The Ku70/Ku80 N-terminal alpha/beta domain-containing protein from Pleocyemata poses a mixed chemical problem: the site combines aromatic and aliphatic side chains, a strand edge with backbone hydrogen bonds to offer, and charges of both signs. A binder has to cover the greasy parts while accommodating the polar groups beside them. The structures and outcomes here are computed, not measured, and real binding may differ.

Target sequence: MPPRAKPGEGIVVVLDVGPGVRAGTDTTFFAQSKKCLINILQRKMYAEKCRDMVGLVLCGSNETDNALATDNQYRNIKLLQPPLTVTWDIINRVENISGGRESGDWLDALVVAMDLLHDPDGIRFSNKRIILMTDFSGEFSDDQTTQIIAGLKNHEIELSVM

Starting 94-residue minibinder: SLKAEFYIIVGGKIVARVEVEENEDDPDEIIFIIRDADGEVLLELPLPKNTTFIFFDKDGELVVVKPDSDEDDYDDEEKELIADFAKFYKEANN

Computed backbone of the complex, before any changes:
Amino acid sequence: MPPRAKPGEGIVVVLDVGPGVRAGTDTTFFAQSKKCLINILQRKMYAEKCRDMVGLVLCGSNETDNALATDNQYRNIKLLQPPLTVTWDIINRVENISGGRESGDWLDALVVAMDLLHDPDGIRFSNKRIILMTDFSGEFSDDQTTQIIAGLKNHEIELSVM
Amino acid sequence: SLKAEFYIIVGGKIVARVEVEENEDDPDEIIFIIRDADGEVLLELPLPKNTTFIFFDKDGELVVVKPDSDEDDYDDEEKELIADFAKFYKEANN
Repeated sequence: MPPRAKPGEGIVVVLDVGPGVRAGTDTTFFAQSKKCLINILQRKMYAEKCRDMVGLVLCGSNETDNALATDNQYRNIKLLQPPLTVTWDIINRVENISGGRESGDWLDALVVAMDLLHDPDGIRFSNKRIILMTDFSGEFSDDQTTQIIAGLKNHEIELSVM
Repeated sequence: SLKAEFYIIVGGKIVARVEVEENEDDPDEIIFIIRDADGEVLLELPLPKNTTFIFFDKDGELVVVKPDSDEDDYDDEEKELIADFAKFYKEANN
């Protein structure tokens, strides 16, 4: 009987693509974030036997495309990829991201990201992390704060804020 | 008590302030606070104490805050993330 492979880390990157992170003339927070994200993805794709799975959520996209969206909630948040092993497909898609015209609520994006890391039996991921890439320049509401702290603690999700 | 303070700067102007404080009511939490330029609270968000914050100050220096850690308490993934962010910020400032 072959041994089962151990799961890798589950990572969801929330990338702010709204007008706020694109303010300025030359190098923007958005440009820096894309370069950093591409480097993270390339490292995981080339790493020997890497089983890490990376999801990507856009905050401030023109499209609204996520599992939690309603007519008036979770707007301008696009699931680009659920947690999957890294291939050239997602790297190429990140390189071609155009920014959105309206901000997204980064607190809503965190809830979308936490939903993607759902792992009730603990078999999908060895560890869970959300990487939030935003300068906080977009509009947000505080109606999700209780849900966010509860979700992070109960599901043991580590948060890195950049 | 205050663990860290950052400034959100847009177009050379400080438009907001971010603070990280200990949660006196729950030692497993910190409170992430955003204030506007007038000092009014825009957000209070409780977060787990193991949350890591990475930013660049006005002089372009990397600052890393992990409220529940001593120095050298970053795991290998955190160290690599920090190094990547520092690398691409420097390239952008050429």

At the outset, the binder's sheet lies against the target's hydrophobic patch, its fifth strand pairs with target Leu159 and Val161, and its helix runs along the target helix bearing Gln32, Asn39 and Arg43. Every edit is to the binder, made on the running best.

With p.Ile34Ala, p.Leu45Ala and p.Phe53Ile together, the binder is predicted to hold the target far more loosely. These strand positions originally cover target Phe136 and Phe140 (from Ile34), Trp106, Leu107, Thr145 and Ile148 (from Leu45), and Val161 (from Phe53). The variant cannot be placed reliably on the target. Lost hydrophobic bulk is a likely cause, though no single edit can be blamed.

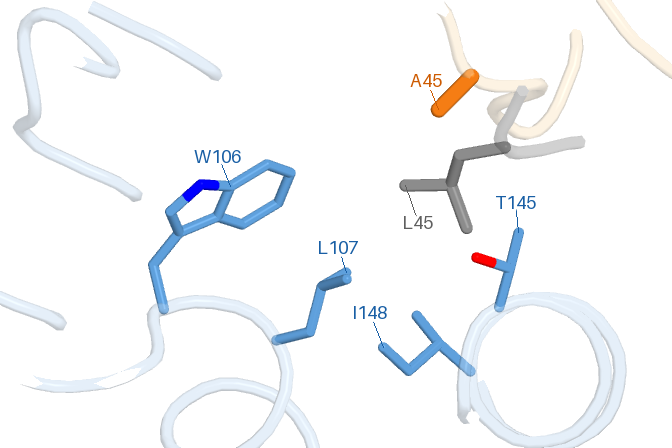
Binder p.Leu45Ala beside target Trp106, Leu107, Thr145 and Ile148, with the old side chain gray, the new one orange and target residues blue. Each close-up shows one of several predicted models, with close polar atoms joined by dashes; the text follows the consensus of the predictions, so the two can differ.

Upon p.Glu29Val, the complex is predicted to form less readily. This third-strand residue still touches target Ile149 but gives up its salt bridge to Lys153, and nearby binder residues trade aromatic contacts for others. I infer that the charge helps seat the sheet, and Glu29 stays.

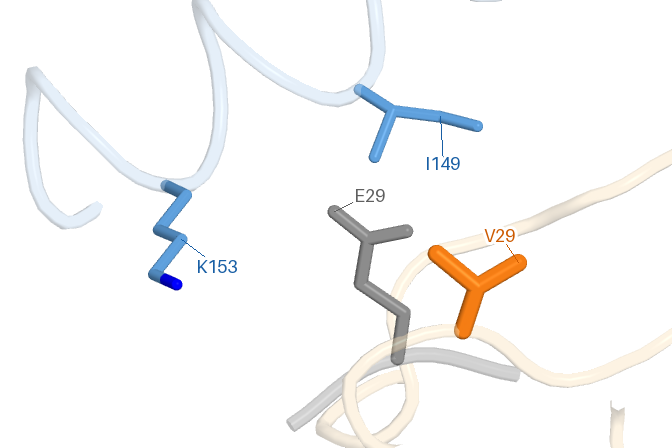
Binder p.Glu29Val with target Ile149 and Lys153.

The edit p.Val10Lys seems to enhance predicted affinity. Valine, on the first strand, has no consistent partner in the target. Lysine reaches a salt bridge with target Asp135 and a hydrogen bond to the Gly20 backbone, so its length and charge appear to recruit these polar loops. This becomes the running best.

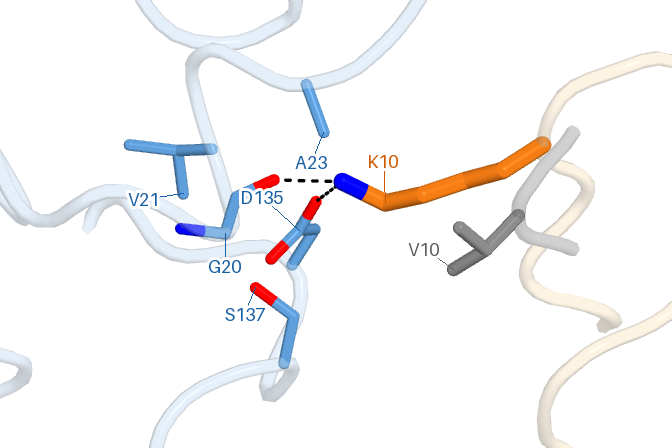
Binder p.Val10Lys with target Gly20, Asp135 and Ser137.

Introduce p.Thr52Ser, p.Asp84Phe and p.Tyr89Arg, and you get a steep decline in predicted binding. Ser52 preserves the strand pairing and adds a hydrogen bond to target Ser160. On the helix, Phe84 lies against target Lys35, Cys36 and Asn39 but forfeits aspartate's hydrogen bond to Asn39 and salt bridge to Arg43. Arg89 abandons tyrosine's contacts around target Phe29 and Ser33. The helix losses look the likelier cause, and the set is dropped.

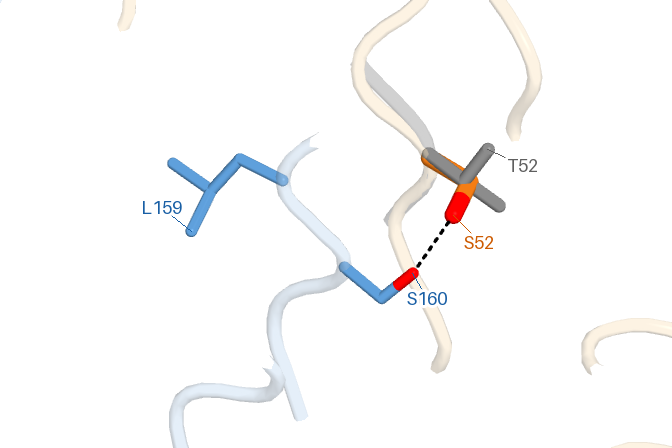
Binder p.Thr52Ser with target Leu159 and Ser160.

As for p.Phe85Arg, this variant is expected to bind more tightly. The helix position keeps its contact with target Met162 and gains a hydrogen bond to Gln32, as suits a long aliphatic stem with a polar tip. The fifth strand also packs more extensively, although binder Tyr89 largely lets go. Arg85 is carried forward.

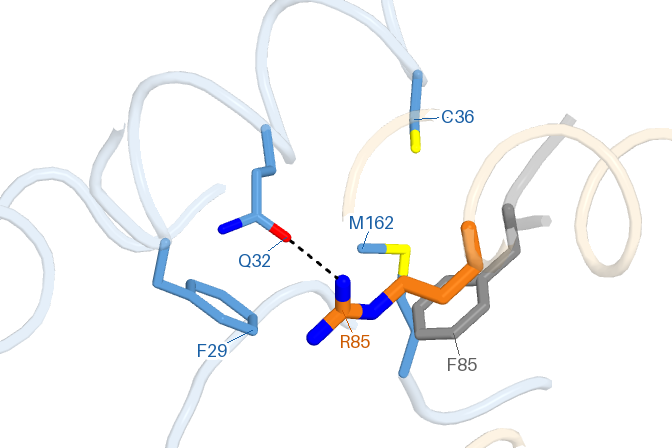
Binder p.Phe85Arg with target Phe29, Gln32, Cys36 and Met162.

After p.Ala92Phe, the modelled complex forms less readily. Near the end of the helix, the ring touches the same target residues as alanine, Thr27 and Gln32, while binder Asp84 and Phe88 lose hold of Asn39. The bulk may be nudging the helix away, so alanine stays.

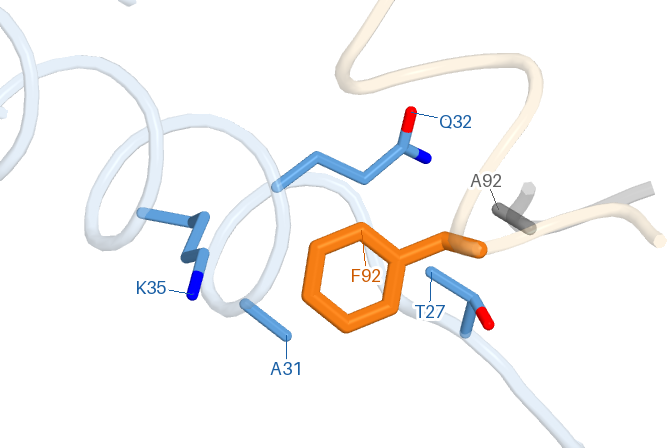
Binder p.Ala92Phe with target Thr27, Gln32 and Lys35.

The edit p.Val15Ile appears to leave computed affinity about intact. Neither side chain at this second-strand position engages the target consistently, and a lost contact between binder Phe55 and target Met162 has no evident cost. Valine is retained.

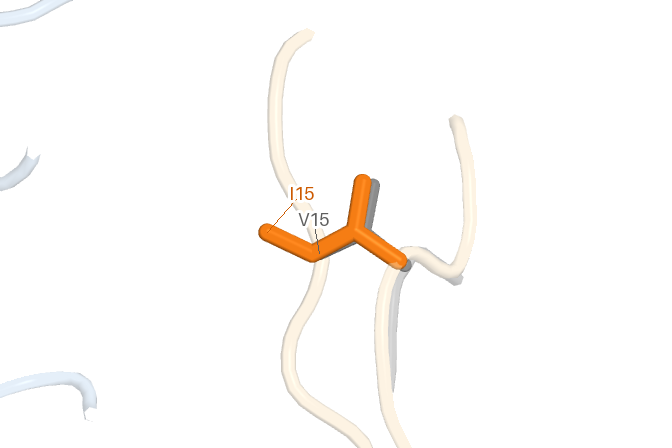
Binder p.Val15Ile, with no target residue near enough to draw.

Make p.Arg85Tyr, and predicted binding falls sharply. Tyrosine rests on target Cys36 and Met162, but the hydrogen bond to Gln32 goes, as does binder Phe88's contact there. Both aromatics tried here fare worse than arginine, suggesting that flexible reach to Gln32 matters more than a ring. Arg85 remains.

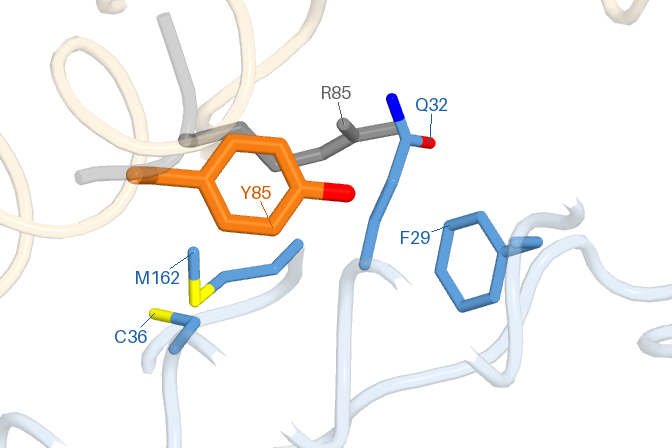
Binder p.Arg85Tyr with target Phe29, Gln32, Cys36 and Met162.

With p.Tyr89Met, the binder is expected to bind more loosely. Tyrosine by now only grazes target Gln32, whereas methionine touches Phe29 and the pair 89 and Gln32 share a hydrogen bond involving backbone. The contacts do not explain the decline, and tyrosine is kept.

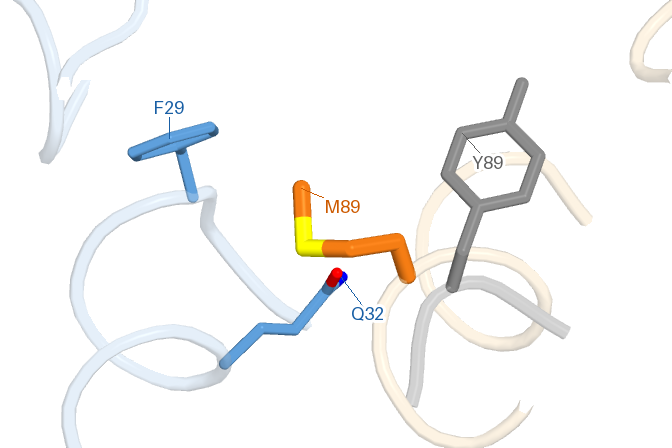
Binder p.Tyr89Met with target Phe29 and Gln32.

Upon p.Leu45Met, the complex is predicted to form about as readily. On the fourth strand, methionine still covers target Leu107, Thr145 and Ile148 but releases Trp106, while binder Pro48 picks up Lys153. Either hydrophobic chain apparently serves, and the running best is unchanged.

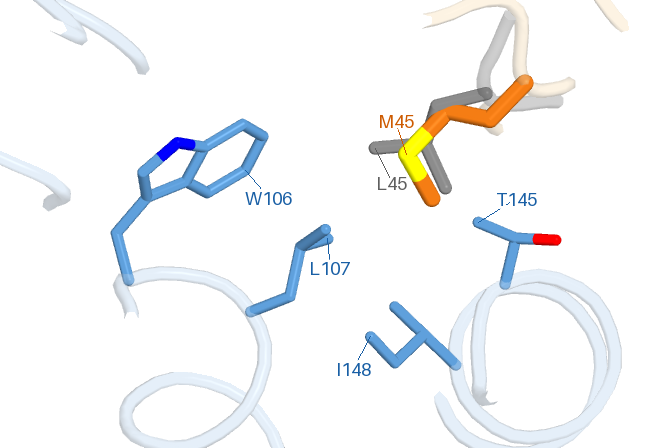
Binder p.Leu45Met with target Trp106, Leu107, Thr145 and Ile148.

Together, p.Glu44Arg, p.Asp75Glu and p.Glu91Lys seem to diminish predicted affinity greatly. Strand position 44 only brushes target Thr145 either way, and helix position 91 loses a marginal contact with Lys35. In the loop, Glu75 fails to keep aspartate's salt bridge to target Arg129, and binder Arg85 also loses its bond to Gln32. Those losses may matter, as may added positive charge near a basic surface. None of these edits is kept.

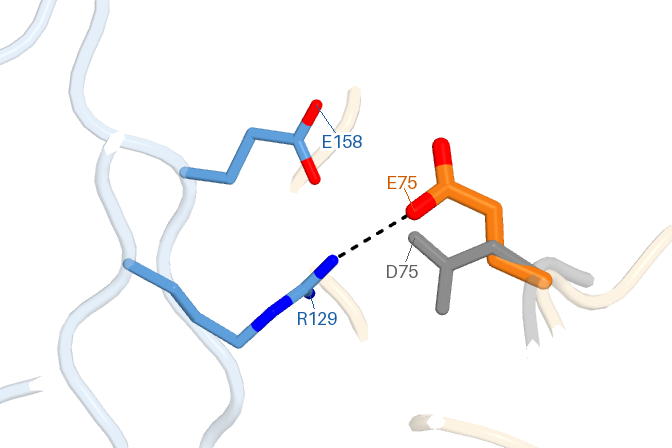
Binder p.Asp75Glu with target Arg129 and Glu158.

Bring in p.Ala16Arg, p.Leu45Met and p.Thr52Leu, and the result is an improvement in predicted binding. Where alanine had no stable contact, Arg16 extends from the second strand to lie against target Phe136 and Ser137 and hydrogen-bond to their backbone. Met45 behaves as before, and Leu52 retains the strand pairing and the contact with target Ser160. Binder Lys10 also gains Ser137, and Leu42 gains Phe140. Arg16 is a plausible contributor but is not tested alone; all three enter the running best.

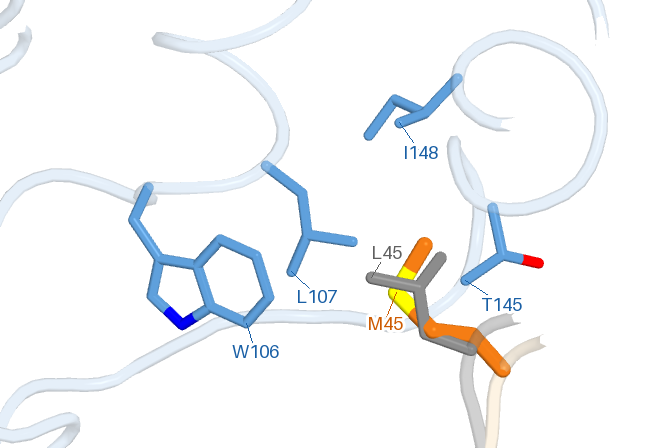
Binder p.Leu45Met in the combined variant, with target Trp106, Leu107, Thr145 and Ile148.

Carrying p.Ile34Ala, p.Asp84Glu and p.Ala92Leu, the binder is predicted to bind more loosely. Ala34 gives up target Trp106, Phe136 and Phe140, and Leu92 only skims Thr27 and Gln32, where alanine sat closely. Glu84 preserves the bonds to target Asn39 and Arg43 and adds packing on Cys36 and Ile40. I suspect positions 34 and 92, without being able to separate the edits, and the set is discarded.

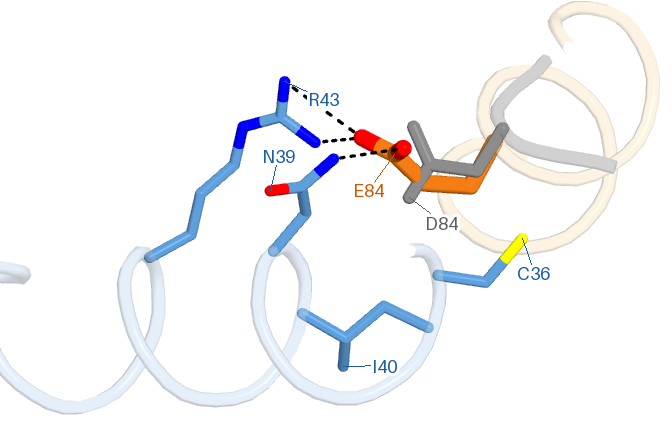
Binder p.Asp84Glu with target Cys36, Asn39, Ile40 and Arg43.

Following p.Glu29Asp, the modelled complex forms about as readily. The shorter acid keeps the salt bridge to target Lys153 while shifting its packing from that lysine to Ile149. Set beside the valine result, this suggests that charge matters more than length. Glu29 stays.

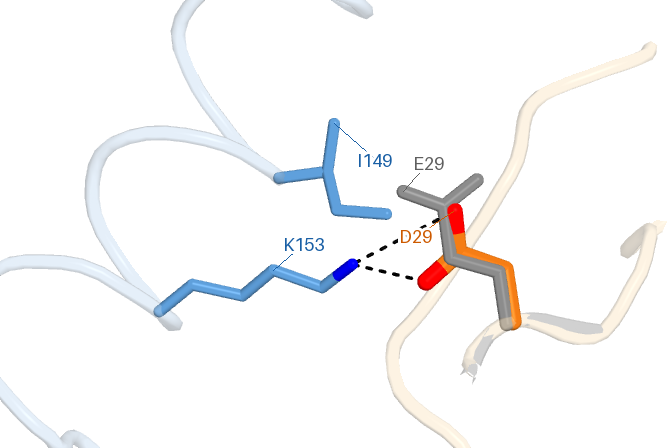
Binder p.Glu29Asp with target Ile149 and Lys153.

The combination p.Arg16Glu, p.Glu29Asp and p.Phe53Glu appears to weaken computed affinity drastically. No dependable binding arrangement emerges, so I can only reason from the old contacts. Glu16 cannot donate arginine's hydrogen bonds to the target's Phe136 and Ser137 backbone, and Glu53 would put a charge against Val161. Since Asp29 is tolerated alone, these two are the likelier causes. The running best stands.

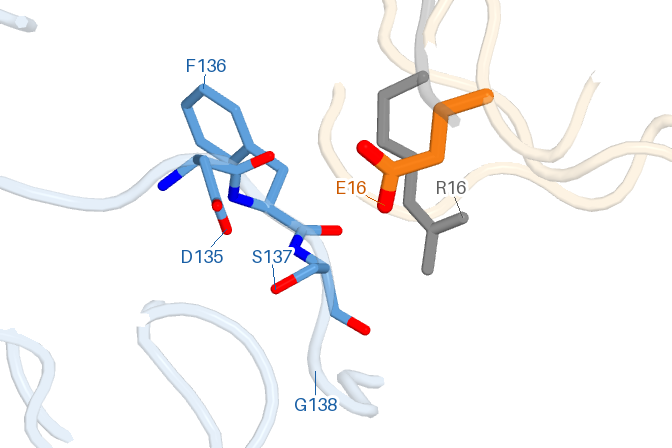
Binder p.Arg16Glu, overlaid on the earlier design's pose, with target Asp135, Phe136, Ser137 and Gly138.

Introduce p.Val18Ile, and there is no real shift in predicted binding. Both second-strand side chains rest on target Phe136. Binder Lys10 loses its bond to Ser137 and Glu29 its packing on Lys153, with little apparent effect. Valine is kept.

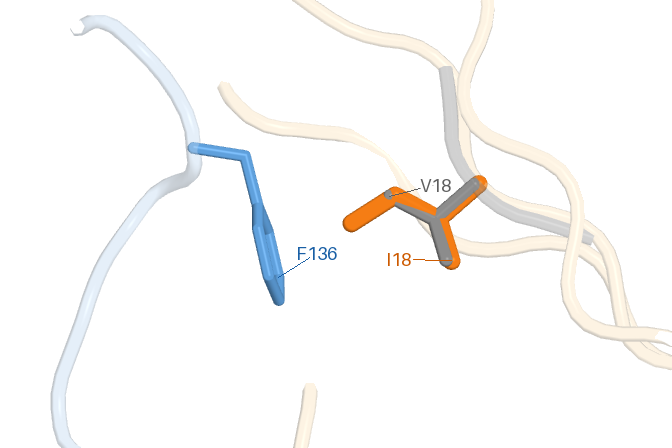
Binder p.Val18Ile with target Phe136.

The best design overall carries p.Val10Lys, p.Ala16Arg, p.Leu45Met, p.Thr52Leu and p.Phe85Arg. It is predicted to bind far better than the start, with a confidently modelled interface.

Final sequence: SLKAEFYIIKGGKIVRRVEVEENEDDPDEIIFIIRDADGEVLLEMPLPKNTLFIFFDKDGELVVVKPDSDEDDYDDEEKELIADRAKFYKEANN

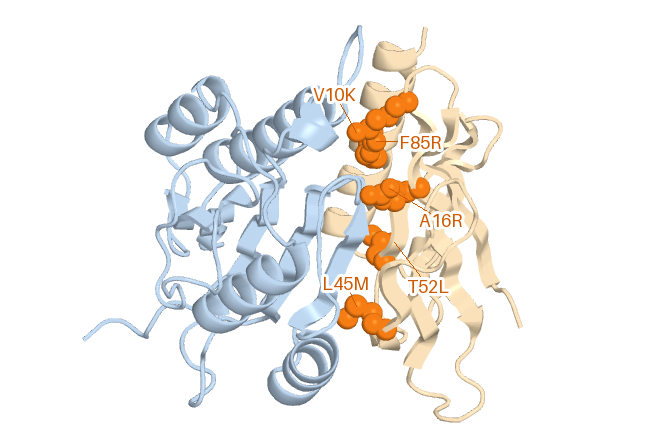
The whole final complex, with the target pale blue, the binder pale orange and side chains that differ from the start as orange spheres.

For this target, the predictions favor a hydrophobic sheet face with a polar rim. Binder Phe32, Ile34, Leu43 and leucine or methionine at 45 cover the patch around target Trp106, Leu107, Phe136 and Phe140. Binder residues 52 and 54 pair by backbone with the target's strand edge, with Phe53 against Val161. At the rim, the favored choices are Lys10 for target Asp135, an acid at 29 for Lys153, Arg85 for Gln32 and, less certainly, Arg16 for the Phe136 and Ser137 backbone. Binder Asp75 and Asp84 meet target Arg129 and Arg43, while Phe88 lies along the target helix; Tyr89 and a small residue at 92 are best retained.

The predictions argue against aromatics at 85, bulk at 92 and valine in place of the acid at 29. On the weaker evidence of combined edits, they also discourage shrinking or charging the sheet's hydrophobic residues and breaking the salt bridges to the target's arginines.